The target is a bacterial acylphosphatase.

Target sequence: MAGPADARGHPGDGGHDVGDGGTRAVRLEVRGHVQGVGFRWFVREKARRWGCQGWVRNHPDGTVLIVVRGESHQVGGLLEDVRRGPPGARVDAIHEHPAHDDDFPHPFEIRKDR

Starting nanobody, numbered sequentially rather than by an antibody scheme: DVQLVESGGGLVQAGGSLRVSCAASGRTFSTAAMGWFRQAPGKEREFVAAIDLWEGGTYYADSVKGRFTISRDSAKNTVYLQMNSLKPEDTAVYYCAASAIISERRLRRPGFYDYWGQGTQVTVSS

A model of the two together, with the target as the first chain:
């Protein structure tokens, strides 16, 4: 894909999380062809480069679970990377929920599947 | 990437019905939520309805609840908005939007969506 996303072509779109310079914490359930394709290593690498805290693991139902905290731009950047995924992955859906009582280790880590 | 094409807009009298459609093409397996927004002259784009394509949940703006229904036809990669009991206030350009993310908290915001159609005009005369 070349060029910016179509979002810049939508004048008057004030729906971004503008003005939120604070911390954002989310739990993401990534569905698709996302296990066995290097997804967890991809997520860890990207999260560490953005400076996000948290963890990623495979779920027995075939999804990848990501728990992440960081500044809004850091979490947003990671989310864009996750939507693309590594070569060989196919991201079909991401369910986003608040992350209330999760822990957020630093540096970002891969956790075991249980 | 995903391309979205709306159709079915037109002129209808108040109290009437109209169904608009949004056909998705391209990498449609990357769409998890689809929504409808509308923009009237001089107003900001506002949320109308959205559908969770994985679990089937539907969401509506208060102003259209009970009158509008969002649905999908998975065989055609198409999402519909059935608009009943139309009012002059429903006059707007209706835009289809799509996202690879499902977030009940954010799906009502235009900035949540990555892909947009060009819009279809709906005009409701009194």
């Amino acid at each position: 894909m070349a060029g910016p996303a179509d979002a810049r072509g939508h004048p008057g779109d004030g729906g971004h999380d503008v003005g939120d310079g604070g911390t954002r914490a989310v739990r993401l359930e990534v569905r698709g062809h996302v296990q066995g394709v290097g997804f967890r290593w991809f997520v860890r690498e990207k999260a560490r480069r953005w400076g996000c805290q948290g963890w990623v693991r495979n779920h027995p139902d075939g999804t990848v679970l990501i728990v992440v905290r960081g500044e809004s731009h850091q979490v947003g950047g990671l989310l864009e990377d996750v939507r693309r995924g590594p070569p060989g992955a196919r991201v079909d859906a991401i369910h986003e929920h608040p992350a209330h009582d999760d822990d957020f280790p630093h540096p970002f880590e891969i956790r075991k599947d249980r | 990437d995903v391309q979205l094409v709306e159709s079915g807009g037109g002129l209808v009298q108040a109290g009437g019905s109209l169904r608009v459609s949004c056909a998705a093409s391209g990498r449609t397996f990357s769409t998890a939520a689809m929504g409808w927004f509308r923009q009237a002259p001089g107003k900001e784009r506002e949320f109308v309805a959205a559908i969770d394509l994985w679990e089937g949940g539907t969401y509506y703006a208060d102003s259209v609840k009970g009158r509008f229904t969002i649905s999908r036809d998975s065989a055609k990669n198409t999402v519909y908005l059935q608009m009943n009991s139309l009012k002059p206030e429903d006059t707007a350009v209706y835009y289809c939007a799509a996202s690879a993310i499902i977030s009940e908290r954010r799906l009502r915001r235009p900035g949540f969506y990555d892909y947009w159609g060009q819009g279809t005009q709906v005009t409701v005369s009194s």

All structures and effects on binding described here come from computer prediction, not laboratory measurement.

## Mutant 1: positions 29 and 31

The binder's CDR1 takes two edits, F29→W and T31→L. F29 rests against the target's R90, and T31 grazes its D92. Compared with the parent, meaning the best design so far, is predicted binding stronger, weaker or unchanged?

Weaker. The mutant has no reliable pose, and the starting design stays. Both side chains grow, so crowding is possible, but neither edit can be singled out.

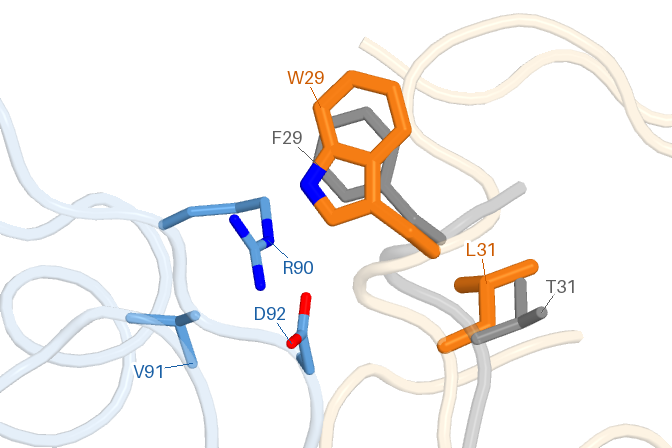
F29→W and T31→L near the target's R90, V91 and D92, with old side chains gray, new ones orange and target residues blue. Throughout, dashed lines are the polar contacts of just the one model drawn; the discussion ignores those that don't recur across predictions.

## Mutant 2: positions 29 and 102

F29→D replaces the ring beside the target's R90, while I102→V shortens a CDR3 residue that packs against the target's H95 and makes backbone hydrogen bonds with its I94 and E96. True or false: these edits cost predicted binding?

True, and the binder's placement becomes uncertain. Both edits remove nonpolar surface, which a possible charge pair with R90 apparently cannot make up for.

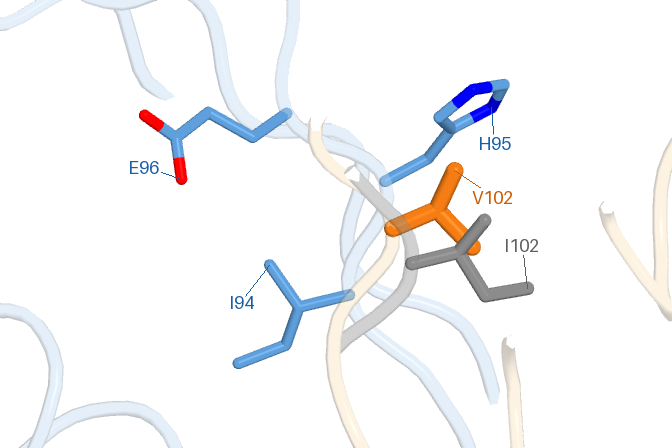
I102→V beside the target's I94, H95 and E96.

## Mutant 3: position 106

The binder's R106, in CDR3, forms a salt bridge with the target's E96 but also lies near its like-charged R24. Is predicted binding better after R106→H, or not?

It is worse, with no dependable pose. Histidine is shorter and mostly neutral, so losing the bridge probably outweighs any relief from repulsion.

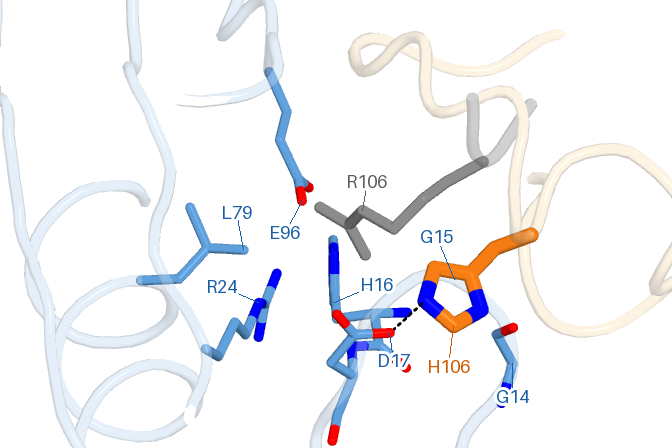
R106→H with nearby target residues, including R24, L79 and E96.

## Mutant 4: positions 100, 105 and 111

A100→I, R105→T and G111→D all fall in CDR3. A100 pairs its backbone with the target's I94, R105 brushes the target's P98, and G111's backbone hydrogen-bonds to the target's D13. Is this mutant predicted to bind more tightly or more loosely than the parent?

More tightly, and it becomes the parent. In a shifted pose, I100 keeps the backbone bond and adds packing against the target's R83, V91, D92 and A93. T105 just reaches the target's E96, and D111 lies against its R8. Isoleucine plausibly fills space that alanine left empty, though the three edits share the credit.

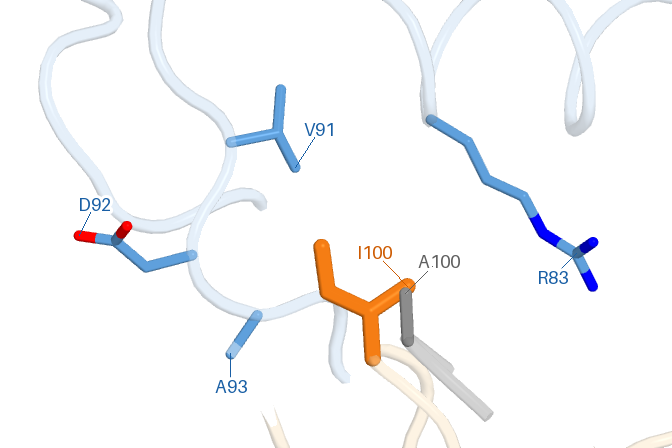
A100→I among the target's R83, V91, D92 and A93.

## Mutant 5: positions 102 and 103

The binder's I102 lies against the target's H95, and S103 hydrogen-bonds to the target's E96. What do I102→A and S103→M do to predicted affinity?

They lower it sharply, leaving no trustworthy pose. Alanine offers little packing surface and methionine lacks serine's hydroxyl, so either could be responsible.

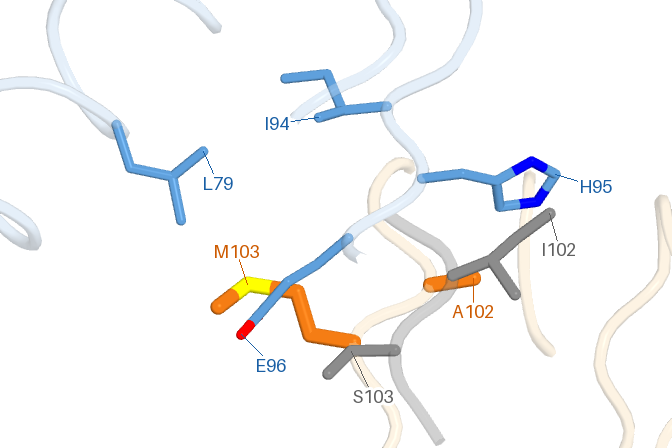
I102→A and S103→M near the target's L79, I94, H95 and E96.

## Mutant 6: position 102

I102→W puts a large ring on the binder residue that touches the target's H95 and pairs with the backbone of its I94 and E96. If you are deciding whether to order this mutant, should you expect better or worse binding than the parent's?

Much better, by prediction, and W102 is carried forward. It keeps the same contacts, while CDR2 adjusts: D52 gains a hydrogen bond to the target's H95, and E55 leaves H95 to form a salt bridge with the target's R31, despite nearing its like-charged E29. The broad indole may cover H95 more fully and help settle the neighbouring loop.

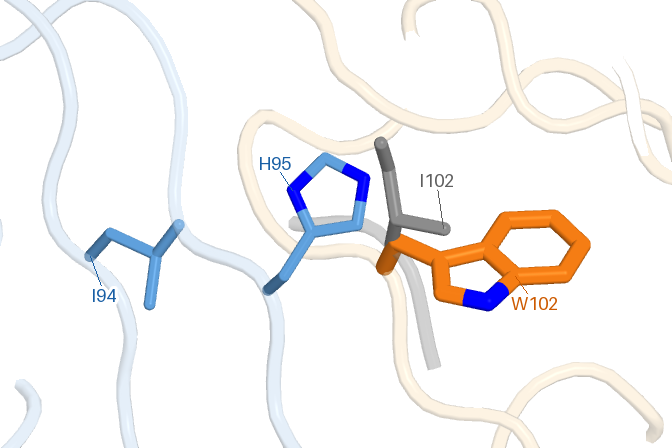
I102→W beside the target's I94 and H95.

## Mutant 7: positions 52, 101 and 109

The edits are D52→S, I101→N and R109→Y. D52 bonds to the target's H95, I101 nestles against its L79, R83 and I94, and R109 skims its H16. Would you sort this mutant as a stronger, weaker or unchanged binder in the prediction?

Far weaker, with no settled placement. A polar amide probably suits I101's greasy patch poorly, and serine may fall short of H95, but the effects cannot be separated.

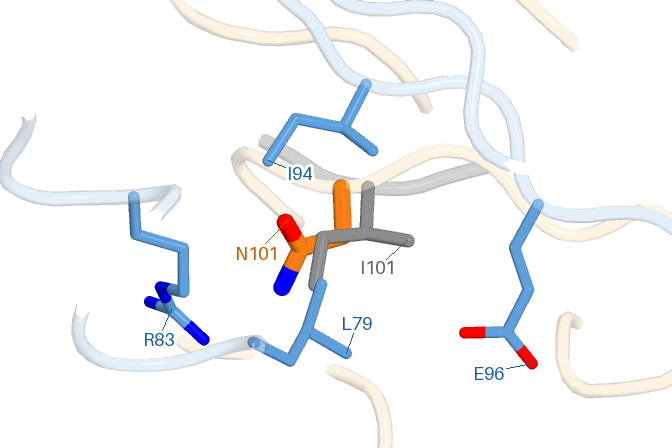
I101→N, laid onto the parent's pose, near the target's L79, R83, I94 and E96.

## Mutant 8: position 100

The binder's I100 packs against the target's R83, V91 and D92 and pairs with the backbone of its I94. True or false: I100→Y gives up some predicted binding?

True, and a great deal of it. The pose moves, Y100 retains only the contact with R83, and the binder's I101 loses its own contact with that arginine. The ring seems too large here, pushing the loop away from its backbone pairing.

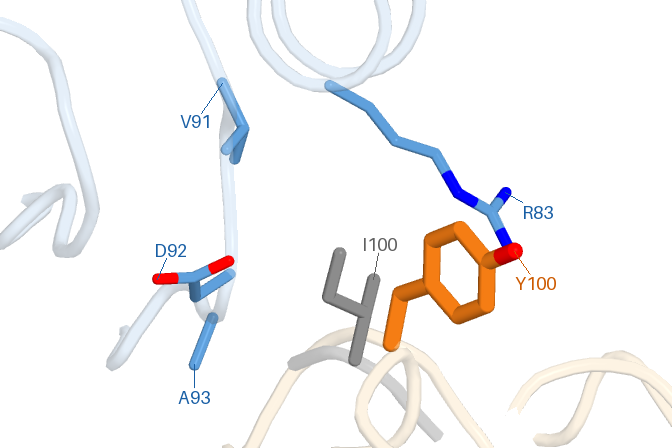
I100→Y among the target's R83, V91, D92 and A93.

## Mutant 9: positions 30, 31 and 114

S30→F and T31→P alter CDR1, where S30 rests on the target's D92 and T31 lightly touches its D92 and A93. D114→I alters the CDR3 residue that forms a salt bridge with the target's R83. Does predicted binding improve, or not?

It gets much worse, and no pose is convincing. Isoleucine cannot keep the bridge, and a bulky ring beside a proline could also distort CDR1.

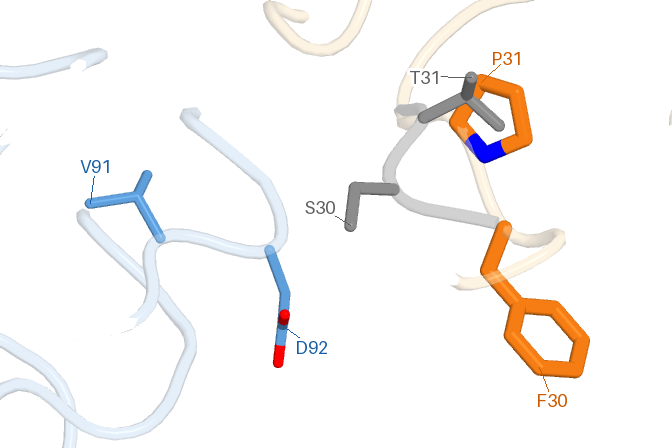
S30→F and T31→P, laid onto the parent's pose, near the target's V91 and D92.

## Mutant 10: position 114

D114→N keeps the shape but removes the charge of the binder's salt-bridge partner for the target's R83. Relative to the parent, is the modelled binding tighter or looser?

Much looser. N114 still hydrogen-bonds to R83, but the pose shifts and the binder's S30 comes off the target's D92. So small a substitution suggests that the negative charge itself matters.

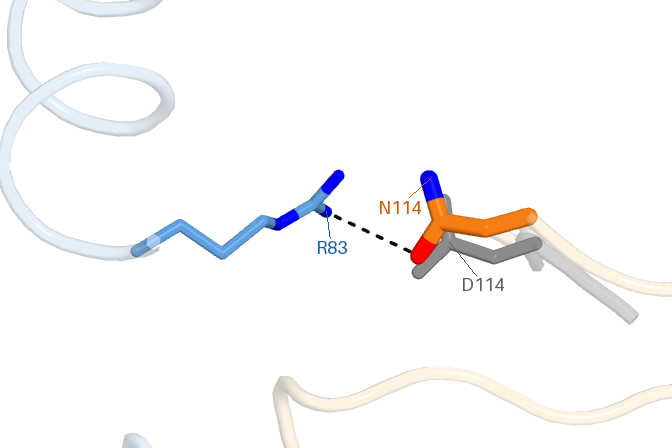
D114→N beside the target's R83.

## Mutant 11: positions 52 and 103

The binder's D52 and S103 hydrogen-bond to the target's H95 and E96, respectively. How does predicted affinity respond to D52→S with S103→Y?

It falls steeply, and the complex cannot be modelled reliably. Both new residues have hydroxyls, but serine may be too short and tyrosine too long to preserve those bonds.

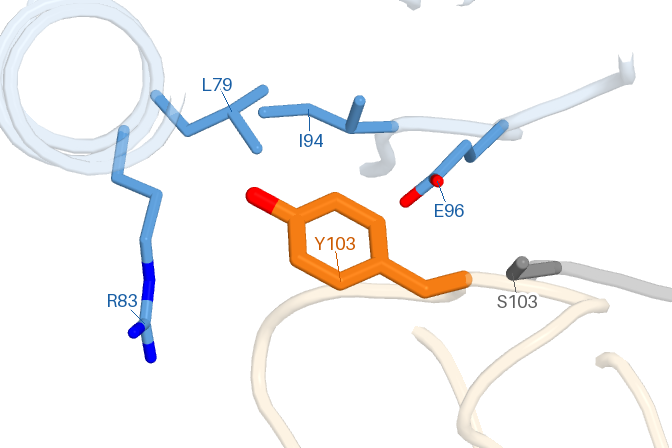
S103→Y near the target's L79, R83, I94 and E96.

## Mutant 12: positions 101 and 110

I101→Y enlarges the binder residue lying against the target's L79, R83 and I94. It comes with P110→K, at a CDR3 position with no lasting target contact. Before placing an order, would you expect better or worse binding?

The prediction is far worse. Y101 keeps all three contacts and even hydrogen-bonds to L79's backbone. However, the pose shifts, parting the binder's S103 from its bond to the target's E96, and its S30 from the target's D92. The ring may displace the loop, or losing proline may loosen it.

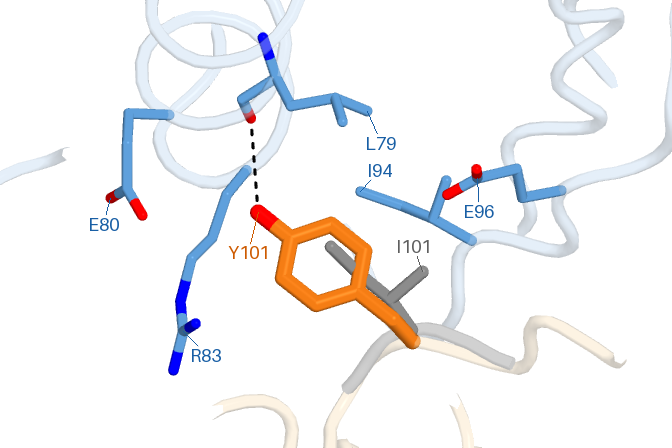
I101→Y among the target's L79, E80, R83, I94 and E96.

## Mutant 13: positions 32, 100 and 101

Here A32→D joins I100→E and I101→G. A32 grazes the target's A93 through H95, while the two isoleucines together cover its L79, R83, V91, D92 and I94. Is the predicted result stronger binding, weaker binding or no change?

Much weaker binding, with no clear pose. The edits strip away nonpolar packing and add two acids near the target's D92, any of which could hurt.

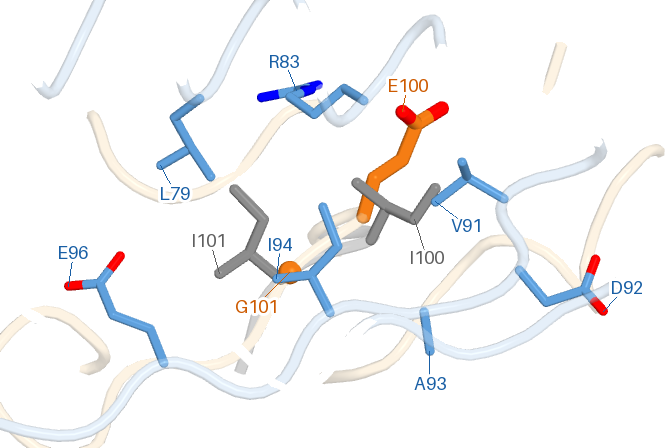
I100→E and I101→G, laid onto the parent's pose, near target residues including L79, R83, V91, D92 and I94.

## Mutant 14: position 52

D52→Y swaps the small CDR2 acid bonded to the target's H95 for an aromatic ring. True or false: the binder loses predicted affinity?

True, and the loss is large, with no credible placement. Tyrosine probably cannot reproduce aspartate's short hydrogen bond, and may crowd a histidine that the binder's W102 already touches.

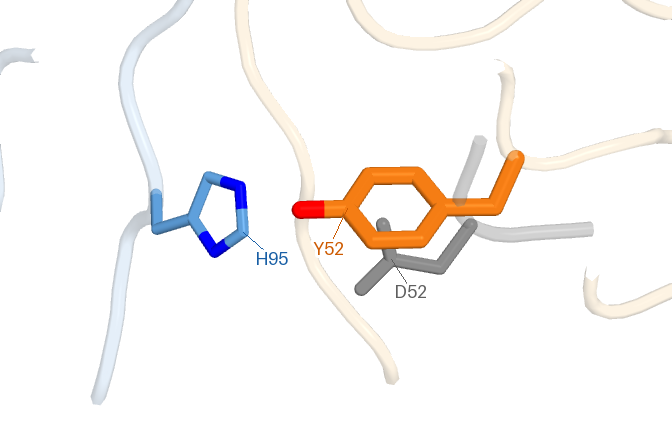
D52→Y beside the target's H95.

## Mutant 15: positions 103 and 106

S103→H and R106→N change two binder residues that hold the target's E96, one by a hydrogen bond and one by a salt bridge. R106 also sits near the target's R24. Is modelled binding better afterwards, or not?

It is far worse, and the pose is unresolved. Weakening both links to E96 at once is a likely explanation.

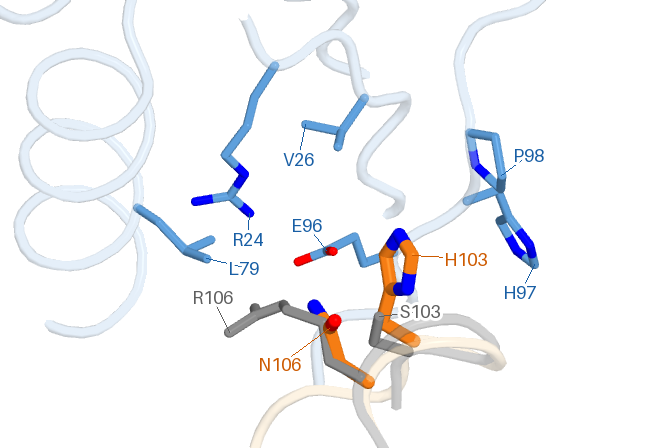
S103→H and R106→N, laid onto the parent's pose, near target residues including R24, E96, H97 and P98.

## Mutant 16: positions 103 and 110

S103→K places a positive charge where the binder's serine bonds to the target's E96, and P110→D changes a residue with no stable target contact. Does the prediction make this a tighter or a looser binder?

A much looser one, without a reliable pose. Lysine could pair with E96 in principle, but may be too long here or be repelled by the target's R24. Losing proline may also contribute.

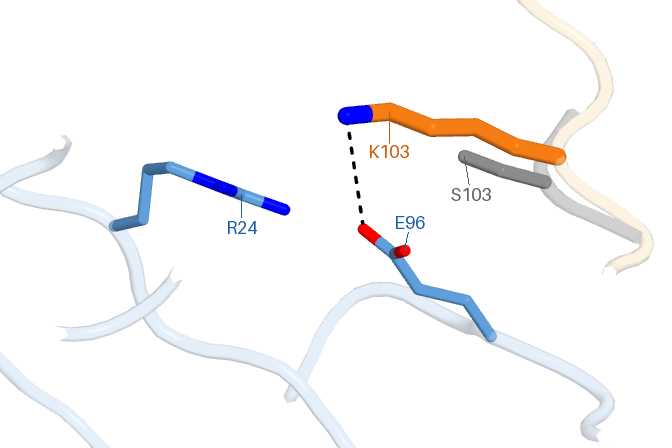
S103→K near the target's R24 and E96.

## Mutant 17: position 103

S103→N offers a somewhat larger polar group in place of the binder's hydroxyl at the target's E96. What happens to predicted affinity?

It drops. N103 still touches and hydrogen-bonds to E96, so the contacts alone do not explain the loss. The pose does shift, hinting that there is little room for more than serine.

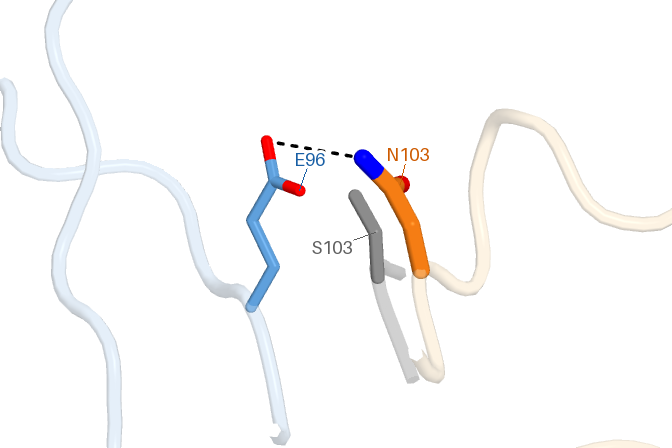
S103→N beside the target's E96.

## Mutant 18: positions 52, 100 and 102

This mutant combines D52→S, I100→Y and W102→Q. D52 and W102 both meet the target's H95, and I100 packs against its R83, V91 and D92. Would ordering it get you a better or a worse predicted binder?

A far worse one, whose placement is uncertain. Y100 is already unfavorable alone, and the other edits probably weaken the hold on H95.

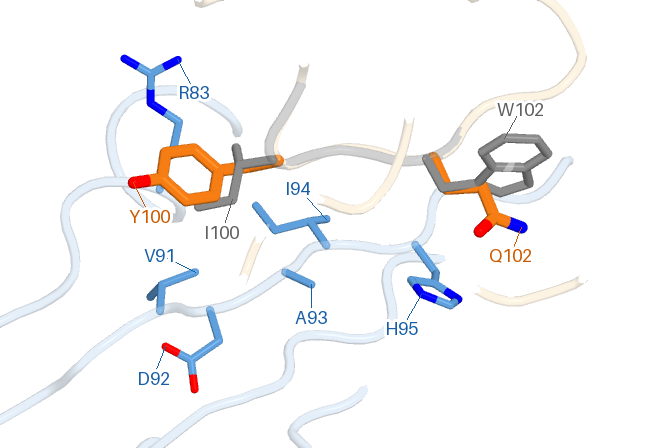
I100→Y and W102→Q near target residues including R83, V91, D92, I94 and H95.

## Mutant 19: positions 112 and 115

F112→L and Y115→D replace two aromatic CDR3 residues, neither in steady contact with the target. Does predicted binding come out stronger, weaker or the same?

Stronger, and both edits are kept. Neither new residue holds a target contact either, while the pose shifts and the binder's S30 leaves the target's D92. The contacts do not explain the gain, which may reflect a change in loop shape.

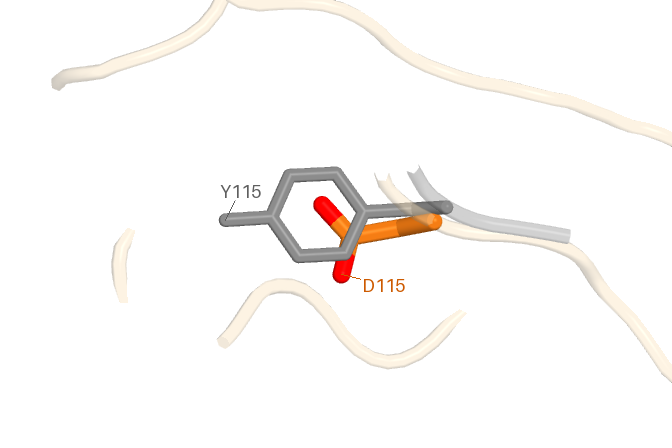
Y115→D, with no target residue close enough to be drawn.

## What the target wants

The best design is mutant 19, carrying A100→I, I102→W, R105→T, G111→D, F112→L and Y115→D. It has a confidently modelled interface and is predicted to bind far better than the starting nanobody.

Final sequence: DVQLVESGGGLVQAGGSLRVSCAASGRTFSTAAMGWFRQAPGKEREFVAAIDLWEGGTYYADSVKGRFTISRDSAKNTVYLQMNSLKPEDTAVYYCAASIIWSETRLRRPDLYDDWGQGTQVTVSS

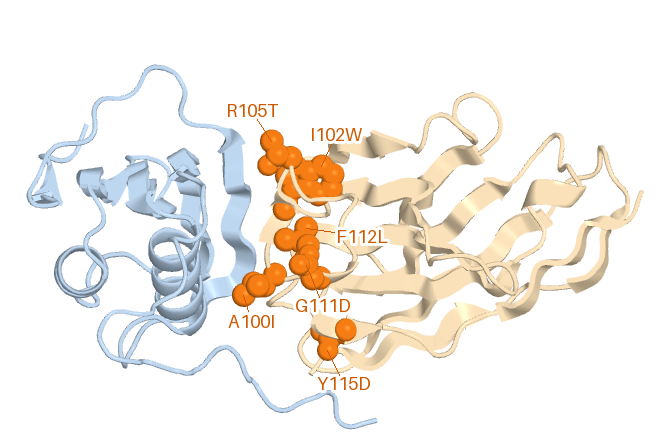
The final complex, with the target pale blue, the binder pale orange and side chains that differ from the start as orange spheres.

The predictions favor a CDR3 that runs along the target's strand, with binder positions 100 and 102 pairing backbone to backbone with the target's I94 and E96. They favor isoleucine at 100 against the target's R83 and V91, and tryptophan at 102 against its H95. Isoleucine also suits 101, against the target's L79 and I94, although that position only changes alongside others.

Around this core, they favor precise polar partners: the binder's D52 for the target's H95, its small S103 and charged R106 for E96, and its charged D114 for R83. In CDR2, W54 packs against the target's R31, D92, A93 and H95, and E55 pairs with R31, but neither is tested by an edit.

The predictions argue against tyrosine at 52 or 100, a larger side chain at 103, and giving up the charge at 106 or 114. Keeping a hydrogen bond does not guarantee keeping predicted affinity, and extra bulk is favored only where it appears to leave the backbone pairing and neighbouring polar contacts intact.